# Mutating an antibody Fv against a TetR/AcrR family transcriptional regulator

The starting design was an antibody Fv lying across a helical face of its target, a TetR/AcrR family transcriptional regulator.

Target: MARRKDQEARRAQLGEAAERALLSRGLEGLRLRDVAQEAGVTPAAVLYYYEDLDALMYETFQQGIERFCRSREEAAARHDDAREQLLDCIRHGVATGPQDRLPRLMFEYWPRTLRDPKAASLDSVLAERQISVYQGILVLGEAQGHFTLEDPTRLVAANFVALEDGYQMDVLAGRRSRQEVITALHSYARVATGYRPDA

Starting Fv: VH: QVQLVQSGAEVKKPGSSVKVSCKASGGIFRAAAISWVRQAPGQGLEWMGGIIPGLGTTNYAQKFQGRVTITADESTSTAYMELSSLRSEDTAVYYCARELQFNLSSAMKVWGQGTTVTVSS VL: QSVLTQPPSVSEAPRQRVTISCSGSSSNMGLYSVNWYQQLPGKAPKLLIYYSDKRASGVSDRFSGSKSGTSASLAISGLQSEDEADYYCAAWDNSLKAAVFGGGTQLTVL

Backbone model:
Amino acid sequence: MARRKDQEARRAQLGEAAERALLSRGLEGLRLRDVAQEAGVTPAAVLYYYEDLDALMYETFQQGIERFCRSREEAAARHDDAREQLLDCIRHGVATGPQDRLPRLMFEYWPRTLRDPKAASLDSVLAERQISVYQGILVLGEAQGHFTLEDPTRLVAANFVALEDGYQMDVLAGRRSRQEVITALHSYARVATGYRPDA
Amino acid sequence: QVQLVQSGAEVKKPGSSVKVSCKASGGIFRAAAISWVRQAPGQGLEWMGGIIPGLGTTNYAQKFQGRVTITADESTSTAYMELSSLRSEDTAVYYCARELQFNLSSAMKVWGQGTTVTVSS
Amino acid sequence: QSVLTQPPSVSEAPRQRVTISCSGSSSNMGLYSVNWYQQLPGKAPKLLIYYSDKRASGVSDRFSGSKSGTSASLAISGLQSEDEADYYCAAWDNSLKAAVFGGGTQLTVL
């Protein structure tokens, strides 16, 4: 009992250290020793829990996806009105700035999805869970009389996620502010649903 | 405040079909994902399948593929589960459950009272 | 044989703490949160924990959940006779495109 809780705490510590190491050094050239240094432990201590750096970074990415998706899903569940759900979903989908750790972790790791089937599966889950949040909001909003969609619900939901992903890169790179991106997503909401968030 | 009320107990012969209803009240029906879960006497919970009424999306557990049909009628806010080619092993309590969110991967927050189906020869 | 593995039973004295384990795979718990359900005798299941560690509305803070990789646990502190029930873990499985349950754990408060 106590040993399982201690091991869970240690894995969480290593995951946080992996995030810090990745964010400070980038994925290219990242070494197991860099994570160990961030955690204040030896590389051998890290290898007690993970086969190698790739295994640690995979679990770190996995947990990041879970936190991101869970946060968005919970935010939507706090409202009964689909208009409020949509506004919260947009706010939670946009990084606060270049130093926002969770969106940045996901973006830094994303290139692995192009050639690693396990990483590709995680990315697919991330995409599907985000699309499902928007789908639920859109279906509810039409039923409530707040939205009118000209396009299929899934297409509109997928377009919101695609716009978030594209604008996410701009915010993380410092090319656009968070507010500029939120304004752009509100503009798409008006076109796609007829709802005017900025009014 | 969402409630799910299921149809009454059924006694069926092997080889026949059963159709169990699940009427939702409260909330907005098309925005709910509905799952069907059964429990044989003395056994655990077994997911059979589910539907997202607003999209018409269905998924079925492989074990029931070809024997189960799940549908929804938005005009009456009612989901249905039909199980065909009944066997004695299908004797169970059948539950419908509404997901916490609009998708079948989320938690089952609200449950119907259960419908006992007895298959006897 | 359930996709998620739970011990068939656990027992502990009143006022003590118990944990119930749940083991899965990379296609379910590795990708999705774990949910926990309580089923009292003769009753429908009741949601206790969702997103692996969030308590459902009205659930006592004596209940807590956690997940690490493909392992999860439900902890119940301050055990009461009313906690005697069957407990199920559940998760979505991406390969099966289906929800999967553990076999259930019968809790006895001695």
């Amino acid at each position: 009992m106590a040993r399982r809780k201690d091991q869970e705490a240690r894995r969480a510590q290593l995951g946080e250290a992996a995030e810090r190491a990745l964010l400070s050094r980038g994925l290219e050239g990242l070494r197991l020793r860099d994570v160990a240094q961030e955690a204040g432990v030896t590389p051998a201590a890290v290898l007690y829990y993970y086969e190698d750096l790739d295994a640690l970074m995979y679990e770190t990415f996995q947990q990041g996806i879970e936190r991101f998706c869970r946060s968005r899903e919970e935010a939507a569940a706090r409202h009964d009105d689909a208009r409020e759900q949509l506004l919260d979903c947009i706010r939670h989908g946009v990084a606060t700035g270049p130093q926002d750790r969770l969106p940045r972790l996901m973006f830094e790791y994303w290139p692995r999805t192009l050639r690693d089937p396990k990483a590709a599966s995680l990315d697919s889950v991330l995409a599907e869970r985000q699309i499902s949040v928007y789908q639920g909001i859109l279906v509810l909003g039409e039923a409530q009389g707040h939205f009118t969609l000209e396009d299929p619900t899934r297409l509109v939901a997928a377009n919101f996620v695609a716009l978030e992903d594209g604008y996410q890169m701009d915010v993380l790179a410092g090319r656009r502010s968070r507010q500029e991106v939120i304004t752009a997503l509100h503009s798409y909401a008006r076109v796609a649903t007829g709802y005017r968030p900025d009014a | 405040q969402v409630q799910l009320v299921q149809s009454g107990a059924e006694v069926k012969k092997p080889g026949s079909s059963v159709k169990v209803s699940c009427k939702a009240s409260g909330g907005i029906f098309r925005a709910a994902a509905i799952s069907w879960v059964r429990q044989a006497p003395g056994q655990g919970l077994e997911w059979m399948g589910g539907i997202i009424p607003g999209l018409g999306t269905t998924n079925y557990a492989q074990k029931f593929q070809g024997r189960v049909t799940i549908t929804a009628d938005e005009s009456t806010s009612t989901a249905y589960m039909e199980l065909s080619s009944l066997r004695s092993e299908d004797t169970a309590v059948y539950y419908c459950a509404r997901e916490l969110q609009f998708n079948l991967s989320s938690a089952m927050k609200v449950w119907g009272q259960g419908t006992t189906v007895t298959v006897s020869s | 044989q359930s996709v998620l593995t739970q011990p068939p039973s656990v027992s502990e004295a009143p006022r003590q703490r118990v944990t119930i384990s749940c083991s899965g795979s990379s296609s379910n718990m590795g990708l999705y949160s774990v949910n926990w359900y309580q089923q009292l005798p003769g009753k429908a299941p009741k949601l206790l924990i969702y997103y692996s560690d969030k308590r459902a509305s009205g659930v006592s803070d004596r209940f807590s959940g956690s997940k690490s990789g493909t392992s999860a646990s439900l902890a119940i502190s301050g055990l009461q006779s009313e906690d005697e029930a069957d407990y199920y873990c559940a998760a979505w499985d991406n390969s099966l495109k289906a929800a999967v349950f553990g076999g259930g754990t019968q809790l006895t408060v001695l």

All structures and outcomes here came from a structure prediction model, so real binding may differ. Numbering is sequential along each chain. HC and LC mark heavy- and light-chain residues, and "the parent" means the best design at the time.

HC Ile28, Arg30, Leu55 and Phe102 covered a largely nonpolar patch around target Gly136, Val139 and Leu140. LC Leu31 and Tyr32 rested on target Val125, while LC Tyr51, Asp53 and Lys54 met a charged cluster of target Arg70, Glu73 and Glu74.

## 1. HC Leu104Phe, LC Lys97Ser

This mutant was predicted to bind far better and became the parent. Neither CDR3 position touched the target steadily, before or after. Elsewhere, LC Ser68 picked up target Glu8 and HC Leu55 left target Thr153. The contacts offered little explanation, though a change in loop support was possible.

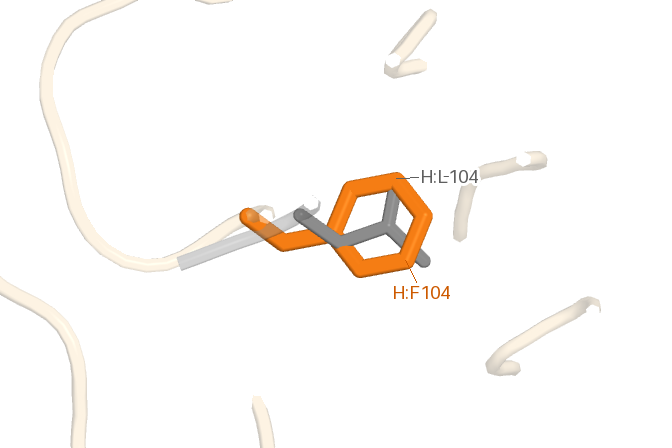
HC Leu104Phe, with no target residue near enough to draw; close-ups show old side chains gray, new ones orange and target residues blue. Each close-up shows one of several predicted models, with close polar atoms joined by dashes; the text goes by what most predictions agree on, which may be fewer bonds.

## 2. HC Pro53Ile

Computed binding went up, and the mutation was kept. Neither side chain made steady target contact, but HC Leu55 regained target Thr153, HC Asn103 met target Ser132, and the LC Gly30 backbone hydrogen-bonded to target Tyr58. Contacts with target Glu8 and the Glu73 backbone were lost. Removing the rigid proline may have let CDR-H2 settle differently.

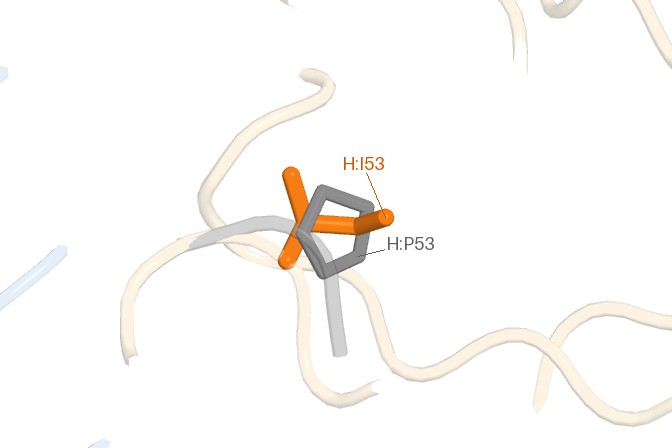
HC Pro53Ile, with no target residue close enough to show.

## 3. LC Gly30Lys

The mutation was predicted to be neutral and was not kept. Glycine's backbone had hydrogen-bonded to target Tyr58 and Gln62, whereas lysine packed against Tyr58 instead, perhaps an even trade.

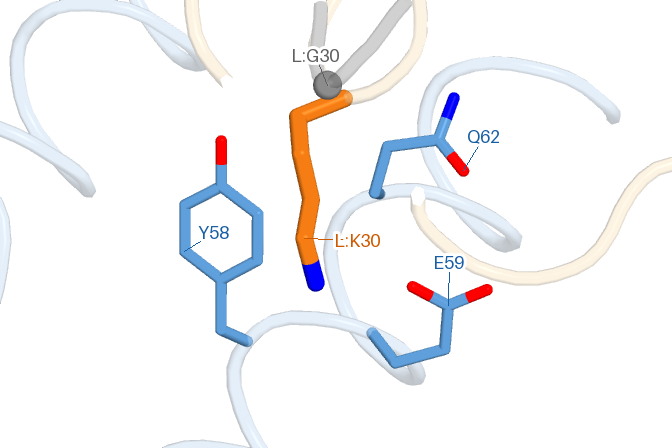
LC Gly30Lys with target Tyr58, Glu59 and Gln62.

## 4. HC Ile28Tyr, LC Tyr51Asp

The pair ranked lower, so the parent stayed. HC Tyr28 extended isoleucine's contact with target Leu140 to Ala143 and Gln144, while HC Arg30 lost target Val139. LC Tyr51 had lain across target Arg70, Glu73 and Glu74, hydrogen-bonding to Glu73. Aspartate still touched Arg70 and gained a salt bridge to target Arg129, but put negative charge beside Glu73. That repulsion and the lost ring plausibly hurt, although neither mutation was tested alone.

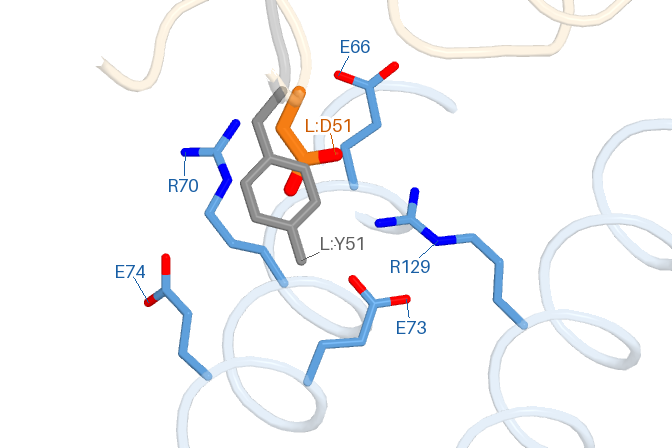
LC Tyr51Asp among target Arg70, Glu73, Glu74 and Arg129.

## 5. HC Glu99Leu, HC Gln101Asn, LC Ser33Glu, LC Asn94Lys

This mutant came out ahead in the prediction, and all four mutations were carried forward. HC Asn101 added a hydrogen bond to target Glu73, which glutamine had only packed against. LC Glu33 replaced serine's hydrogen bond to target Glu66 with a salt bridge to target Arg129, despite Glu66's like charge nearby. LC Lys94 reached target Ser121 and Ser124, where asparagine had made no steady contact. HC position 99 stayed off the target.

Elsewhere, LC Tyr32 gained a hydrogen bond to target Glu128, and LC Lys67 paired with Glu66. Better polar matching may have helped, but no single mutation could be credited.

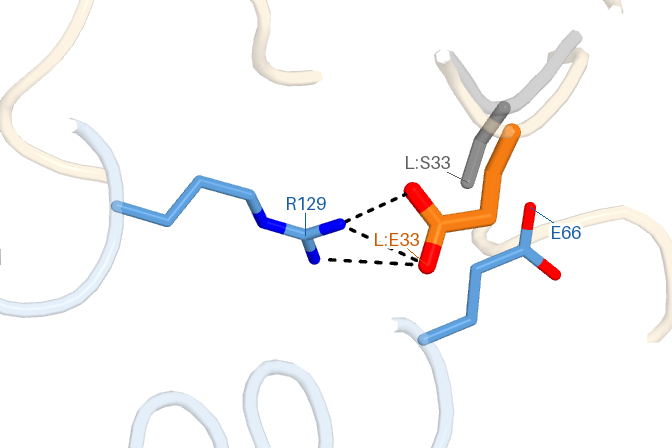
LC Ser33Glu with target Glu66 and Arg129.

## 6. LC Gly30Leu

Computed binding held level, and glycine was retained. Leucine preserved the backbone hydrogen bonds to target Tyr58 and Gln62. LC Ser73 gained a bond to target Arg4, while LC Tyr32 lost its bond to target Glu128. As with lysine, there seemed to be room for a side chain but little reward.

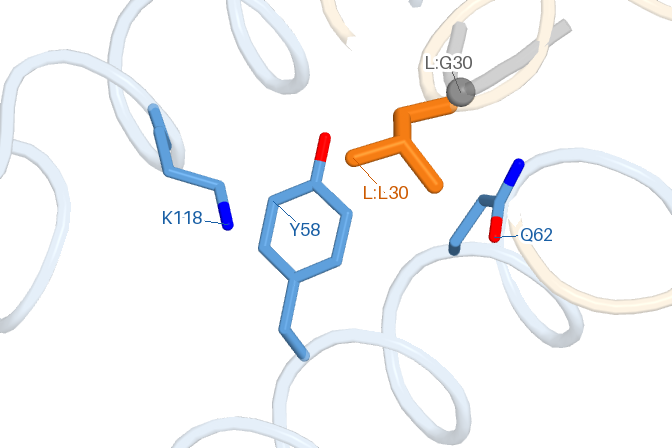
LC Gly30Leu near target Tyr58, Gln62 and Lys118.

## 7. HC Asn101Gln, HC Asn103Ser, LC Glu33Ser, LC Lys94Phe

The set ranked about level with the parent, which stayed. HC Gln101 lost the hydrogen bond to target Glu73, HC Ser103 only grazed target Ser132, and LC Ser33 gave up the bridge to target Arg129. LC Phe94 swapped lysine's hydrogen bond for packing on target Ser124 and Val125. Either that packing compensated, or these polar contacts were worth less than they looked.

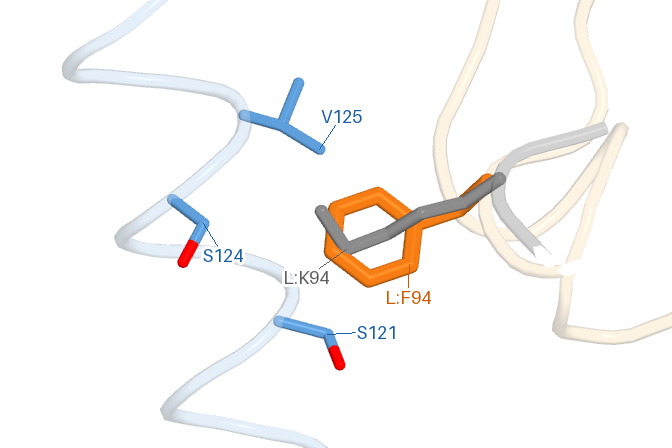
LC Lys94Phe beside target Ser121, Ser124 and Val125.

## 8. HC Gly54Arg, HC Leu55Arg, LC Leu31Lys, LC Asp53Arg

This mutant was predicted to bind far worse and was dropped. It could not be placed reliably, leaving only the parent's contacts to reason from. HC Gly54 had skimmed target Val139, HC Leu55 had touched target Gln135 and Thr153, and LC Leu31 had sat on target Ser121, Leu122 and Val125. Charges probably suited these packing sites poorly, and LC Arg53 would have turned a salt bridge with target Arg70 into repulsion.

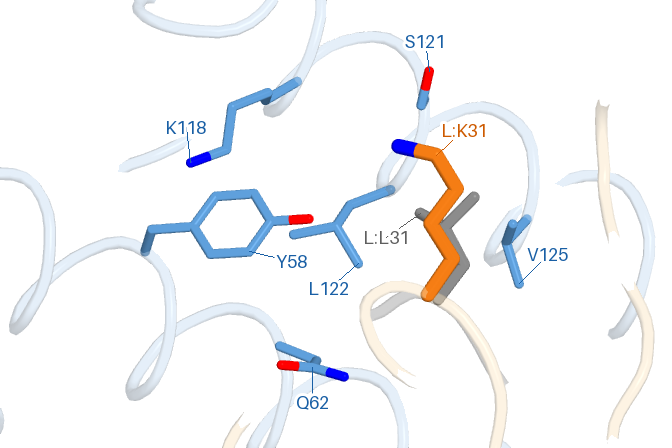
LC Leu31Lys laid onto the parent's pose, near target Ser121, Leu122 and Val125.

## 9. HC Arg30Asp, HC Ala31Glu

Computed binding fell sharply, and the parent stood. No dependable pose emerged. HC Arg30 had packed on target Val139 and Ala143, and HC Ala31 on target Leu140. Carboxylates there would likely have shed water without finding a charged partner.

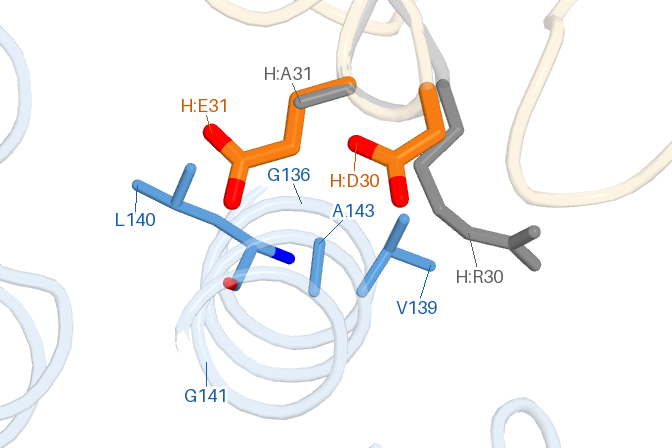
HC Arg30Asp and Ala31Glu overlaid on the parent's pose, by target Val139, Leu140 and Ala143.

## 10. HC Gly54Asp, HC Asn103Lys, LC Tyr32Thr, LC Tyr51Arg

The combination was predicted to be strongly deleterious and was discarded. Its binding mode was uncertain. It removed the LC Tyr32 ring from target Val125 and Glu128, and the LC Tyr51 ring from the charged cluster. It also added charge where HC Gly54 had bordered target Val139 and HC Asn103 had met target Ser132. Any of these could have contributed.

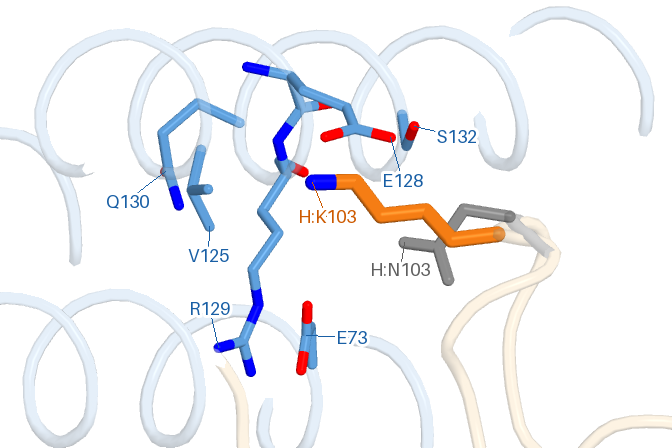
HC Asn103Lys placed on the parent's pose, near target Glu128, Arg129 and Ser132.

## 11. HC Gly54Glu, LC Tyr32Arg, LC Glu33Thr, LC Tyr51Arg

This mutant came out far behind in the prediction and was set aside, without a trustworthy pose. The arginines might have paired with target Glu128 and Glu73, but target Arg129 and Arg70 lay close too, and both tyrosine rings were gone. LC Thr33 could not keep the salt bridge to Arg129, and HC position 54 again brought charge near target Val139.

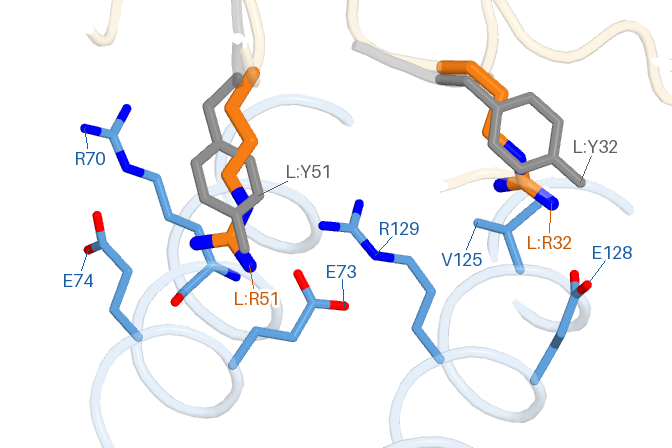
LC Tyr32Arg and Tyr51Arg on the parent's pose, with target Arg70, Glu73, Glu128 and Arg129.

## 12. HC Arg30Lys, HC Phe102Lys, LC Leu31Lys, LC Asp53Asn

The mutant ranked far lower and was not adopted. Its placement was unresolved. HC Phe102 had covered target Gln135, Gly136 and Val139, where glycine's lack of a side chain probably suited a flat ring. Lysine there, or in place of LC Leu31 on target Val125, risked burying charge. LC Asn53 removed the countercharge to target Arg70, while HC Lys30 was the mildest change chemically.

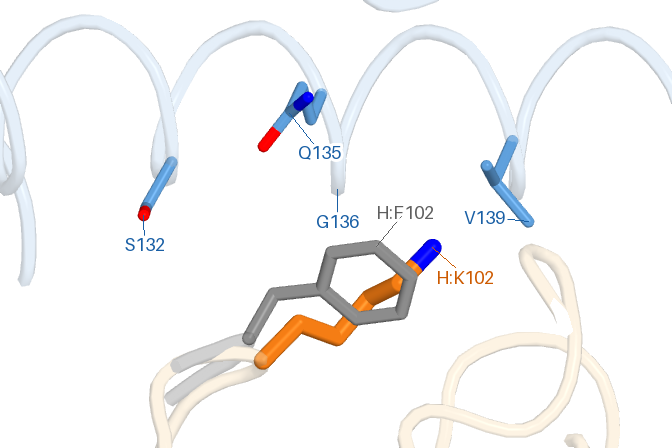
HC Phe102Lys superposed on the parent's pose, by target Gln135, Gly136 and Val139.

## 13. HC Asn101Phe, LC Glu33Ser, LC Lys54Ala, LC Lys94Leu

Predicted binding was essentially unchanged, so the parent remained. HC Phe101 packed on target Glu73 without asparagine's hydrogen bond, LC Ser33 lost the bridge to target Arg129, and LC Leu94 merely brushed target Ser121. LC Ala54 gave up the bridge to target Glu74. Removing like charges beside target Glu66 and Arg70 may have offset those losses.

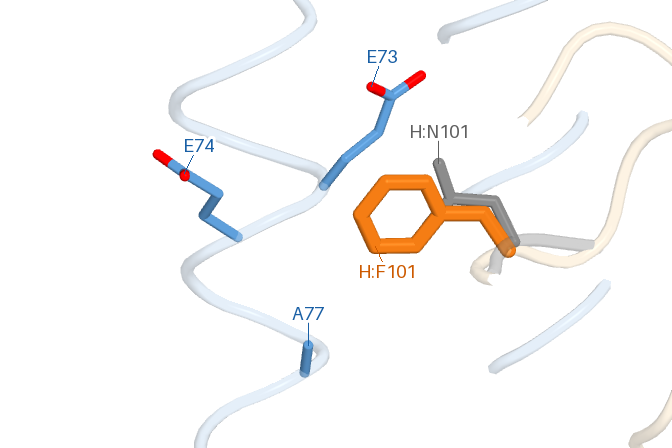
HC Asn101Phe with target Glu73, Glu74 and Ala77.

## 14. LC Glu33Lys, LC Tyr51Glu

The pair was predicted to bind much worse and was rejected. No pose was convincing. LC Lys33 would have faced target Arg129, glutamate's former partner, albeit with target Glu66 nearby. LC Glu51 would have replaced the ring with an acid beside target Glu73 and Glu74, a likely source of repulsion.

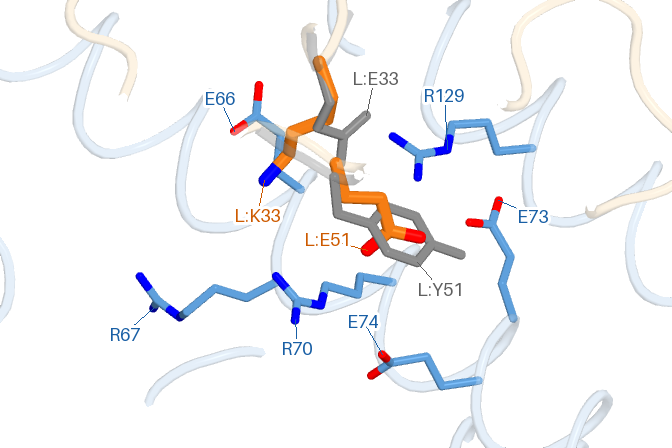
LC Tyr51Glu and Glu33Lys laid onto the parent's pose, among target Glu66, Arg70, Glu73, Glu74 and Arg129.

## What this target wanted

Mutant 5 was the best overall, with a confidently modelled interface and far better predicted binding than the start. It carried HC Pro53Ile, Glu99Leu, Gln101Asn and Leu104Phe, plus LC Ser33Glu, Asn94Lys and Lys97Ser.

Final Fv: VH: QVQLVQSGAEVKKPGSSVKVSCKASGGIFRAAAISWVRQAPGQGLEWMGGIIIGLGTTNYAQKFQGRVTITADESTSTAYMELSSLRSEDTAVYYCARLLNFNFSSAMKVWGQGTTVTVSS VL: QSVLTQPPSVSEAPRQRVTISCSGSSSNMGLYEVNWYQQLPGKAPKLLIYYSDKRASGVSDRFSGSKSGTSASLAISGLQSEDEADYYCAAWDKSLSAAVFGGGTQLTVL

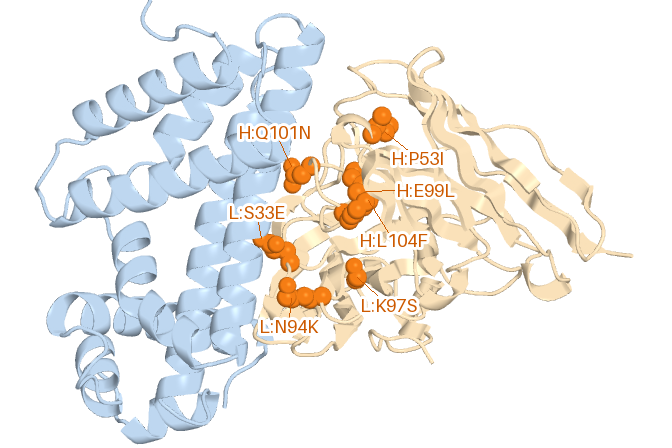
The final complex, with the target pale blue, the binder pale orange and side chains that differ from the start as orange spheres.

The predictions favored nonpolar packing around target Val139 and Leu140, supplied by HC Ile28, Ala31, Phe102 and the long Arg30 side chain, with HC Leu55 alongside. They also favored LC Leu31 and Tyr32 over target Val125, LC Tyr51 across the charged cluster, and an acidic LC Asp53 opposite target Arg70. These preferences were inferred from contacts and combined mutations.

LC positions 30, 54 and 94 and HC position 101 were tolerant, and LC position 33 accepted serine or glutamate. Positions without steady target contact were worth exploring, since the first two gains came from them.

The predictions argued against replacing the packing side chains with charged ones, or adding charge at HC Gly54. Every mutant that replaced LC Tyr51 with a charge of either sign ranked lower, suggesting that a neutral, hydrogen-bonding ring suited this mixed-charge surface.